Interviewer: The binder covers a helix and neighbouring loops and strands on its target, an Lrp/AsnC family transcriptional regulator from Paracoccaceae.

The target sequence: MSHCVFVQLRCRPGTAYRVADAIALKEIHSEMYSTSGEYDLLLKLYIPDDADIGRYINEELLDVPEIERSLTTLTFRTF

The starting antibody Fv: VH: EVQLQQSGTVLARPGASVKMSCEASGYTFTRFTIHWVKQRPGQGLEWIGAIEHSGGLTSYIQKFKGKAKLTAVTSTTSVYMELSSLTNEDSAVYYCTLNEKRKMYDYWGQGTLVTVSA VL: EIVLTQSPVTLSVTPGDSVSLSCRASRDVGNNLHWFQQTSHESPRLLIKYVELRLSGIPSRFSGSGSGTDFTLSINSVETEDFGMYFCQQSFISDKTFGGGTKLEIK

Predicted complex (target, then binder):
């Protein structure tokens, strides 16, 4: 079973689209959007239930140097 | 509507290099990723790597680092793959496929046949 | 590296039969598993993404199921245009891999 996980990224000013391009090449996300507010990008990921979510995100997603902050939101139920 | 047109068949000798092209037409967005896939005769598919056209960023599976080189011409919708130091193992059909975030692998080129023989 | 093992290698059926094609991953890939079709002399095309989501224009006789390490592509009432190769692919990590394929052929 996969866990639907959202990740919001805050990027160094002026780098959001460069970060988006780097993440697009990884293609481990199902969706990605630019957003307004405190964060610049919103990603949707499917992560196995028994995976170490924090380690996976850190190792597979957050290796892009211009990322300053991330916020991971776990989900529990689809309505 | 969206079409990927690949360059024609290549005959090459071992040790040579070849460069093939993939051109997107009918495409209205400026941001896209082109993936390259190898298929040897009677065998399965092997992912080589990808290039993001607008920024020229590339990614390769480890096996193809140093073997394949992906480039894009930002003033057109064309991307290129160069294969170096050819051997018989490089004889295959090479496909390009378009990946836009919401339309994953929906469009494929017709393939470029590469034949390496002494 | 994540290895995908498909079985059977070849499946011979008569049009109208229902079939199931298997893909097994060497590690848990969650829902990050996709199915491609390649019919004779054509480029591959994506049929199903994320285990069970059919792409637009794909007939409802195709369905996918499974999770984790074991995945199945089902074809209910095979039609003549369905004969060809079927490949699974994982996107859990950036180093994408395909399975070796299953050949669906006419008996």
């Amino acid at each position: 079973m996969s866990h639907c996980v959202f990740v919001q990224l805050r990027c160094r000013p002026g780098t959001a689209y460069r970060v988006a391009d780097a993440i697009a090449l990884k293609e481990i996300h199902s969706e990605m959007y630019s957003t307004s507010g405190e964060y610049d990008l919103l990603l949707k990921l499917y992560i196995p239930d028994d995976a170490d979510i924090g380690r996976y995100i850190n190792e597979e997603l957050l290796d892009v140097p211009e990322i300053e902050r991330s916020l991971t939101t776990l989900t529990f139920r689809t309505f | 509507e969206v079409q990927l047109q690949q360059s024609g068949t290549v005959l090459a000798r071992p040790g040579a290099s070849v460069k093939m092209s993939c051109e997107a037409s009918g495409y209205t967005f400026t941001r896209f990723t082109i993936h390259w896939v190898k298929q040897r005769p009677g065998q399965g598919l092997e992912w080589i790597g990808a290039i993001e056209h607008s920024g020229g960023l590339t990614s390769y599976i480890q096996k193809f680092k140093g073997k394949a080189k992906l480039t894009a011409v930002t003033s057109t919708t064309s991307v290129y793959m160069e294969l170096s130091s050819l051997t018989n193992e490089d004889s295959a059909v090479y496909y390009c496929t378009l990946n836009e975030k919401r339309k994953m692998y929906d469009y494929w080129g017709q393939g470029t046949l590469v034949t390496v023989s002494a | 590296e994540i290895v995908l093992t498909q079985s059977p290698v070849t499946l011979s059926v008569t049009p109208g039969d229902s079939v199931s094609l298997s893909c097994r991953a060497s590690r848990d890939v969650g829902n990050n598993l996709h199915w491609f079709q390649q019919t004779s002399h054509e480029s591959p095309r994506l049929l199903i993404k994320y285990v069970e989501l059919r792409l637009s224009g794909i007939p409802s006789r195709f369905s996918g199921s499974g999770s984790g390490t074991d995945f199945t592509l089902s074809i209910n009432s095979v039609e003549t245009e369905d004969f060809g190769m079927y490949f699974c692919q994982q996107s859990f990590i950036s180093d994408k891999t395909f399975g070796g394929g299953t050949k669906l052929e006419i008996k």

How do they meet?

Designer: The heavy chain (HC) faces the helix bearing Asp21 and Leu25, the light chain (LC) covers Ser2, Tyr46, Pro48 and Tyr56, and both reach Glu27. Residues without HC or LC are the target's, and numbering is sequential along each chain. All structures and binding outcomes here are computed, not measured.

Interviewer: Is LC Tyr50Leu/Ser91Gly bad news for binding?

Designer: Yes, predicted binding suffers. LC Tyr50 hydrogen-bonds to the His29 backbone and rests against Ser30 and Tyr46, while LC Ser91 only grazes Glu27 and Ile28. Leucine lacks tyrosine's hydroxyl, a plausible cost, but the variant has no reliable pose to confirm that.

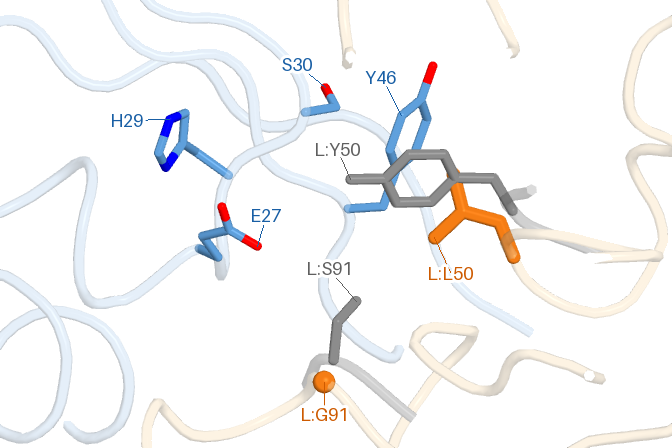
LC Tyr50Leu/Ser91Gly near Glu27, His29, Ser30 and Tyr46, with old side chains gray, new ones orange and target residues blue. The close-ups each come from a single predicted structure, whose polar contacts are dashed; the text follows the consensus of the predictions, so the two can differ.

Interviewer: HC Leu57Glu/LC Ile93Val would impair recognition. True?

Designer: True, predicted recognition is badly impaired. HC Leu57 lies against Asp21 and Ala22, and LC Ile93 skims Ile28 and Glu60. Glutamate might be repelled by Asp21, though the new pose is uncertain and either substitution could be responsible.

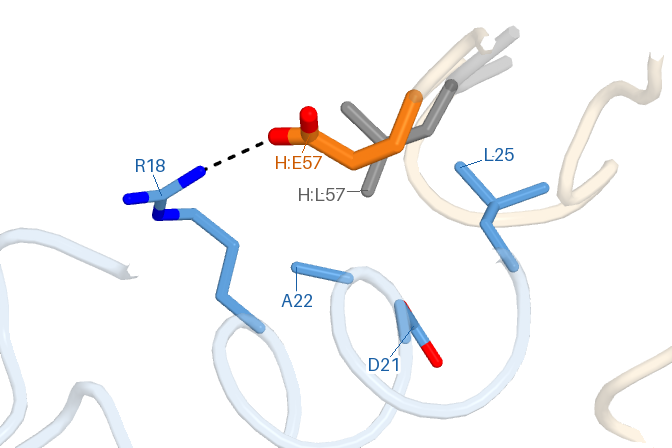
HC Leu57Glu beside Asp21, Ala22 and Leu25.

Interviewer: Would I regret ordering HC Arg102Lys/LC Gly30Thr?

Designer: Probably; predicted binding gets much worse. HC Arg102 hardly reaches Tyr33, and LC Gly30 only brushes Ser2 and Pro48. With no dependable pose for the variant, these light contacts leave the drop unexplained.

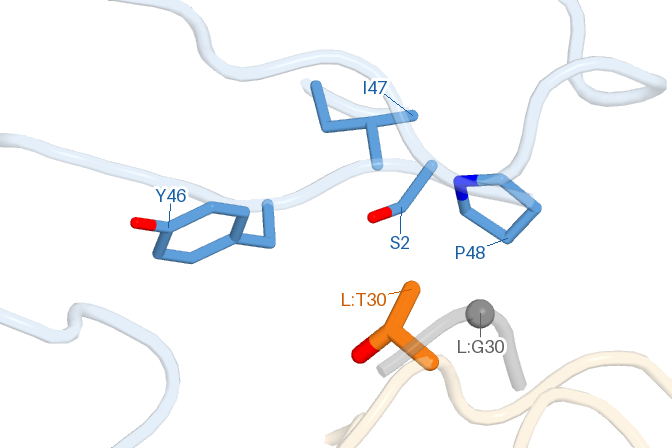
LC Gly30Thr among Ser2, Tyr46, Ile47 and Pro48.

Interviewer: With LC Gly30Phe alone, is the complex more or less stable?

Designer: Far less stable, the prediction says. The variant cannot be placed with confidence. I infer that a ring is too bulky for the space glycine occupies beside Ser2 and Pro48.

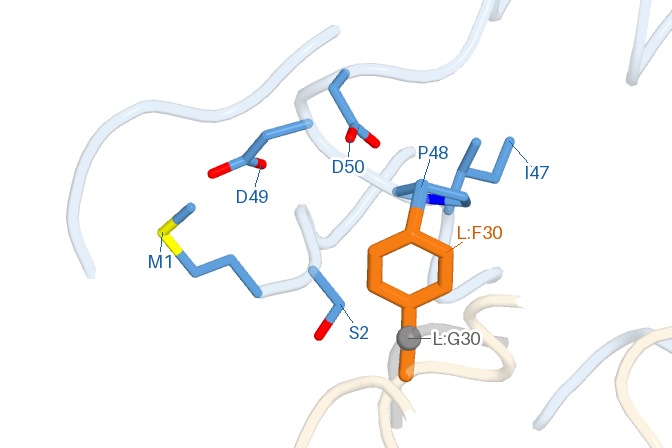
LC Gly30Phe near Met1, Ser2, Ile47 and Pro48.

Interviewer: Does HC Thr33Val spell trouble?

Designer: No, good news: predicted binding rises. Threonine only grazes Leu25 and Glu27, whereas valine nestles against Ala24 and Leu25. Trading a hydroxyl for a methyl keeps the shape and probably suits this nonpolar patch of helix. This becomes the parent sequence, on which further variants are built.

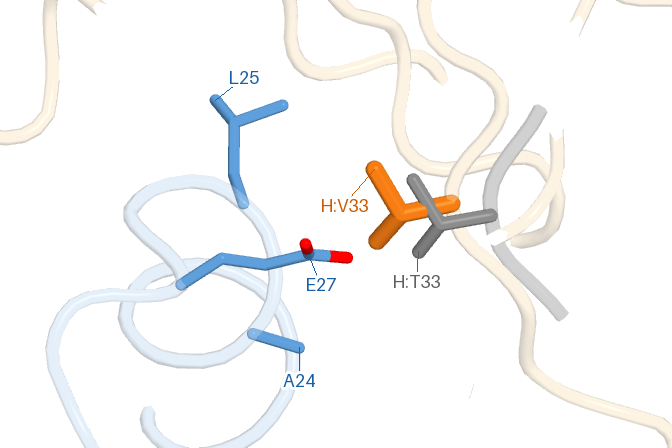
HC Thr33Val facing Ala24, Leu25 and Glu27.

Interviewer: True or false: HC Arg31Phe/Ser54Asp would impair recognition.

Designer: True, as modelled. HC Arg31 lies against Tyr17 and forms a salt bridge with Asp21, to which HC Ser54 hydrogen-bonds. Phenylalanine contacts Ala20, Asp21 and Ala24 but cannot pair charges, and the new aspartate puts negative charge beside Asp21. Losing both polar partners likely outweighs the new packing.

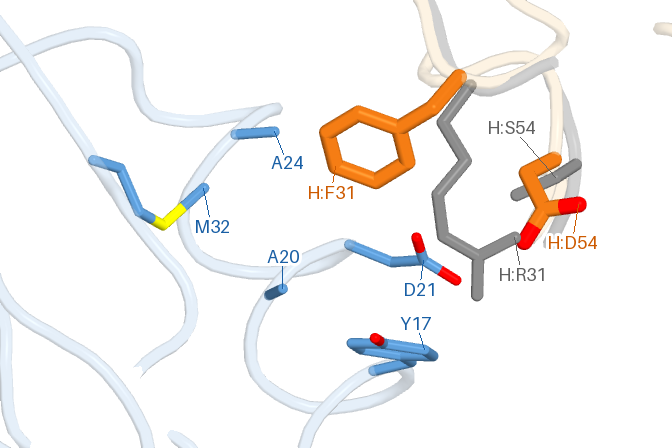
HC Arg31Phe/Ser54Asp around Tyr17, Ala20, Asp21 and Ala24.

Interviewer: Is HC Gly55Ser/LC Phe92Leu an order I'd regret?

Designer: No, it improves predicted binding. HC Ser55 settles against Asp21, which glycine scarcely reaches. LC Leu92 keeps phenylalanine's packing with Pro48 and Tyr56 and its backbone hydrogen bond to Tyr56, so the ring seems dispensable. I can't divide the credit, and both join the parent sequence.

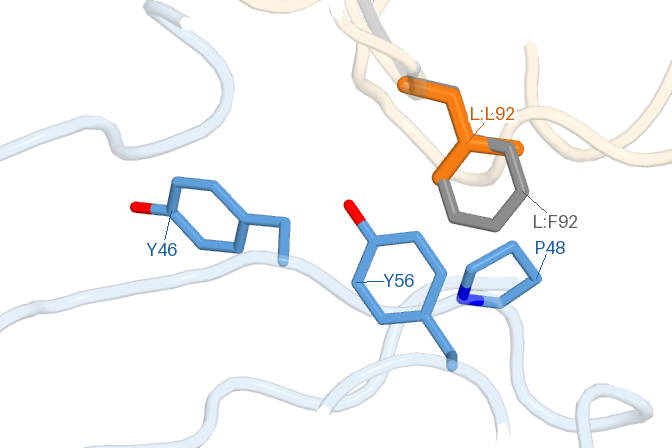
LC Phe92Leu beside Tyr46, Pro48 and Tyr56.

Interviewer: Would LC Asn31Phe/Ile93Gly make the complex more or less stable?

Designer: Much less stable, by prediction. LC Phe31 still rests on Ser2 and Tyr46 but lacks the hydrogen bonds to Ser2 seen with asparagine. Glycine gives up the packing LC Ile93 now makes with Glu60, and LC Ser94 loses Lys26. The harm could come from either loop.

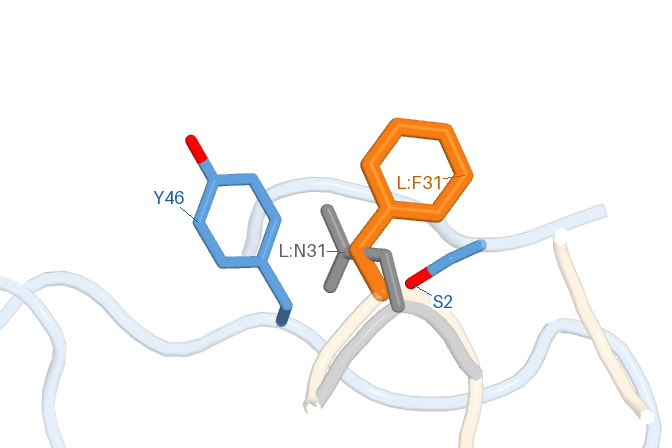
LC Asn31Phe against Ser2 and Tyr46.

Interviewer: Is HC Thr58Ser/LC Asn32Ser bad news?

Designer: Yes, computed binding weakens. LC Asn32 hydrogen-bonds to the Tyr46 backbone, and serine, perhaps too short, loses that bond. HC position 58 only skims Leu25 either way, but neighbouring HC Ser59 stops packing there, so both substitutions may contribute.

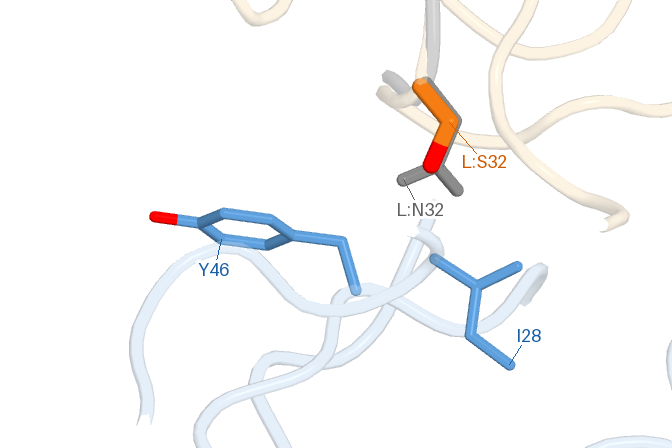
LC Asn32Ser near Ile28 and Tyr46.

Interviewer: LC Lys96Arg would hinder recognition. Correct?

Designer: Correct, and the predicted loss is large. Both residues hydrogen-bond to the backbone of Lys26 and Glu27, and arginine trades packing on Glu27 for a salt bridge. HC Val33 also gains contact with Glu27, but HC Arg31 loses Tyr17 and HC Ser54 its bond to Asp21. The bulkier group may shift the heavy chain, costing more than the salt bridge earns.

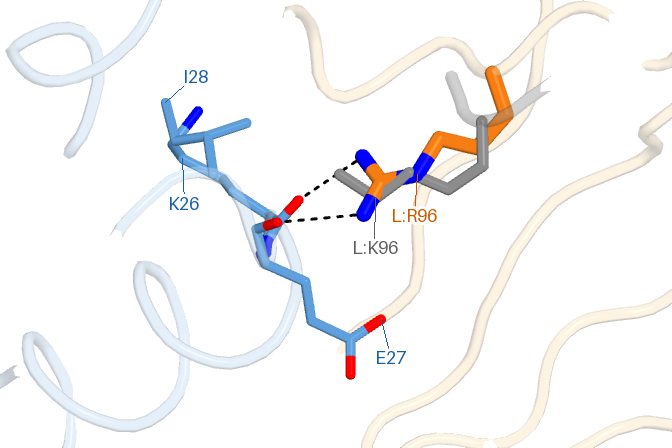
LC Lys96Arg beside Lys26, Glu27 and Ile28.

Interviewer: Would I be sorry I ordered LC Ile93His?

Designer: Probably; expected binding gets worse. Histidine replaces isoleucine's packing against Glu60 with a hydrogen bond. That may be a poor exchange, since water already satisfies an exposed glutamate.

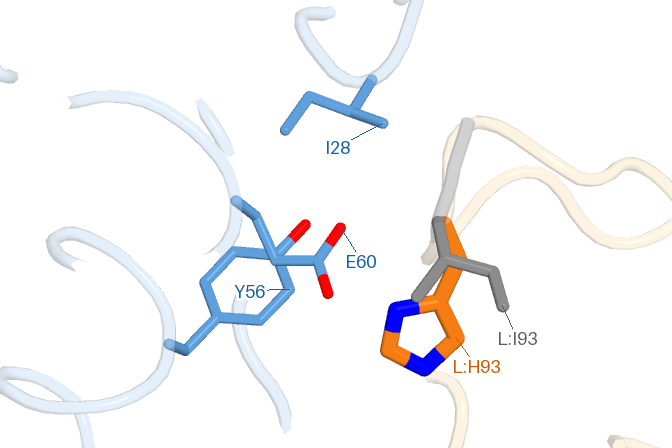
LC Ile93His near Ile28, Tyr56 and Glu60.

Interviewer: Is the complex more or less stable with LC Leu92Lys?

Designer: Far less stable in the model, with no trustworthy pose. Leucine, like phenylalanine before it, sits against Pro48 and Tyr56. Those rings presumably favor a nonpolar partner over a charge.

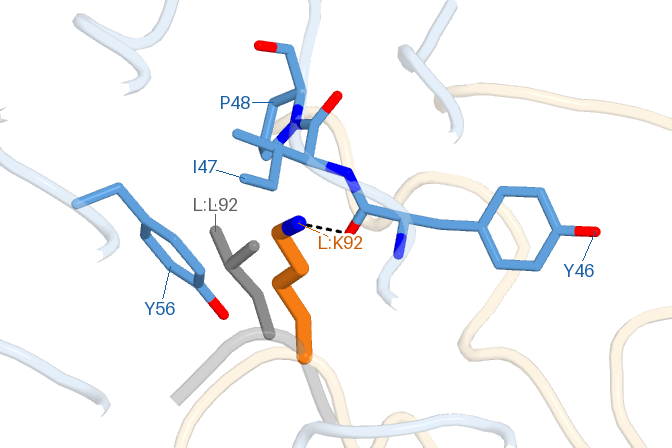
LC Leu92Lys among Tyr46, Ile47, Pro48 and Tyr56.

Interviewer: Is LC Gly30Ala/Asn31Phe bad news for binding?

Designer: No, predicted binding rises, and both enter the parent sequence. Where glycine only brushes the target, LC Ala30 fits against Ser2, Tyr46, Ile47 and Pro48 and makes a backbone hydrogen bond to Ser2. LC Phe31 loses asparagine's side-chain bond but keeps the backbone bond to Ser2 and the packing with Ser2 and Tyr46. A methyl seems to fill this niche, though neither substitution appears alone. Evidently LC Phe31 can be accommodated, which casts suspicion on its earlier partner, LC Ile93Gly.

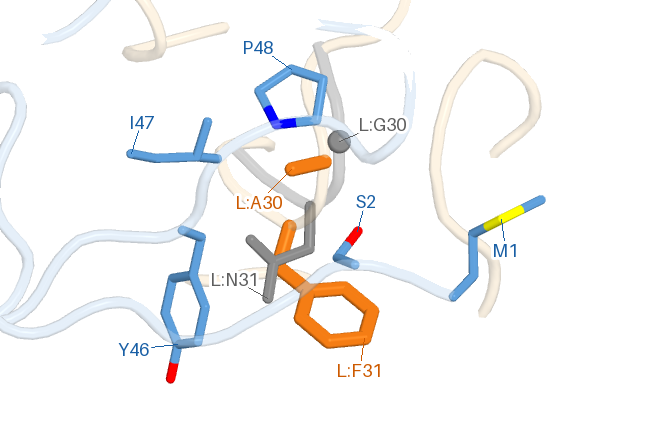
LC Gly30Ala/Asn31Phe against Ser2, Tyr46, Ile47 and Pro48.

Interviewer: HC Glu52Leu/LC Ala30Phe would impair recognition. True?

Designer: True, severely so in the prediction. HC Leu52 still touches Asp21 and removes a like charge, but LC Phe30 contacts Pro48 and Ala51 while losing Ser2, Tyr46 and Ile47. HC Val33 gains Glu27 and LC Phe31 gains Pro48, yet heavy-chain contacts with Tyr17 and Ala24 vanish, as does the HC Ser54 bond to Asp21. I suspect the ring, given the LC Gly30Phe result, so the leucine's own effect remains unknown.

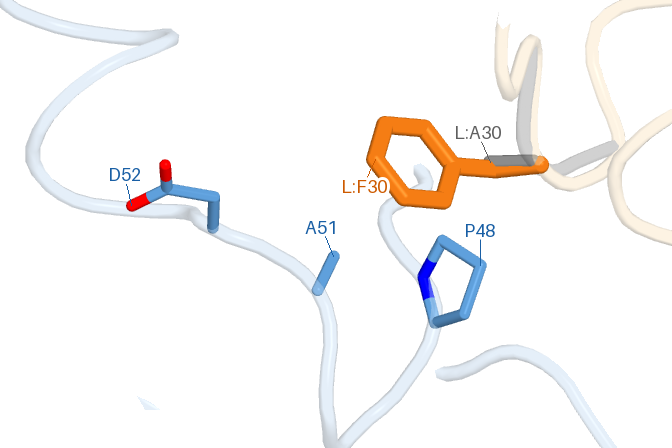
LC Ala30Phe near Pro48, Ala51 and Asp52, with the old binder laid onto the new pose.

Interviewer: Would I regret ordering HC Ser54Ile/LC Asn32Lys?

Designer: Probably; modelled binding falls sharply. Isoleucine loses serine's hydrogen bond to Asp21 and finds no lasting contact. Lysine keeps the bond to the Tyr46 backbone, adds one to the Ile28 backbone and leans on Tyr46. Meanwhile HC Arg31 loses Tyr17, HC His35 stops packing on Glu27, and HC Val33 swaps Ala24 for Glu27. The lysine's extra contacts apparently cannot offset a disturbed heavy chain.

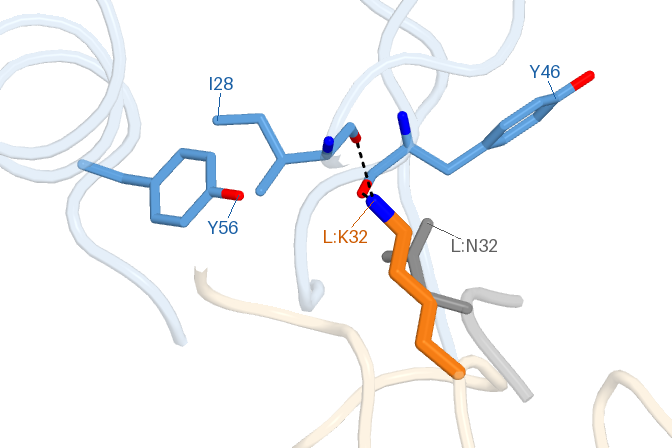
LC Asn32Lys beside Ile28, Tyr46 and Tyr56.

Interviewer: Would LC Asn32Lys/Ile93Gly leave the complex more or less stable?

Designer: Much less stable, as computed. It replaces asparagine's link to the Tyr46 backbone and the side chain that rests on Glu60. No convincing pose emerges, and although each substitution appears in another losing pair, neither is isolated.

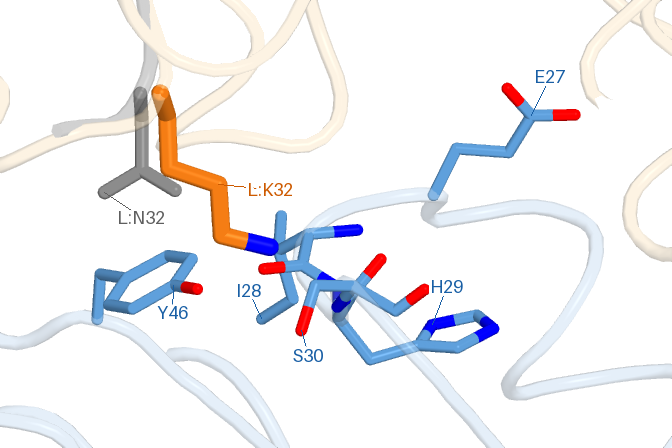
LC Asn32Lys near Ile28, His29 and Tyr46, with the variant laid onto the earlier design's pose.

Interviewer: Which design comes out best?

Designer: The one carrying HC Thr33Val/Gly55Ser and LC Gly30Ala/Asn31Phe/Phe92Leu. Its predicted binding is far better than the starting design's, and its interface is confidently modelled.

Its sequence: VH: EVQLQQSGTVLARPGASVKMSCEASGYTFTRFVIHWVKQRPGQGLEWIGAIEHSSGLTSYIQKFKGKAKLTAVTSTTSVYMELSSLTNEDSAVYYCTLNEKRKMYDYWGQGTLVTVSA VL: EIVLTQSPVTLSVTPGDSVSLSCRASRDVAFNLHWFQQTSHESPRLLIKYVELRLSGIPSRFSGSGSGTDFTLSINSVETEDFGMYFCQQSLISDKTFGGGTKLEIK

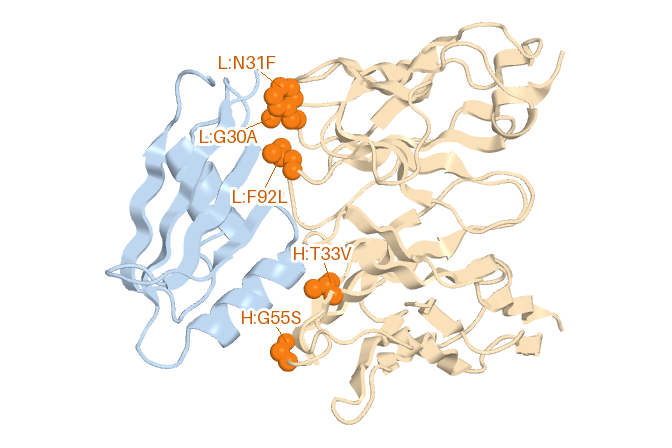
The whole final complex, with the target pale blue, the binder pale orange and side chains that differ from the start as orange spheres.

Interviewer: What does this target want from a binder?

Designer: The predictions favor modest nonpolar side chains on its nonpolar patches: HC Val33 against Ala24 and Leu25, LC Ala30 between Ser2 and Pro48, and LC Leu92 against Pro48 and Tyr56. They also favor keeping LC Ile93 against Glu60, and they accommodate LC Phe31 alongside the alanine.

The best design retains its polar anchors: HC Arg31 and HC Ser54 for Asp21, HC His35 and LC Lys96 for Glu27, and LC Asn32 and LC Tyr50 for the backbone of Tyr46 and His29. Several are only changed in pairs, and HC His35 never, so their individual worth is inferred.

The predictions argue against bulk at LC position 30, lysine at LC position 92 and, less certainly, added negative charge near Asp21. They also disfavor trading a good fit for a new polar bond, as with LC Lys96Arg and LC Ile93His.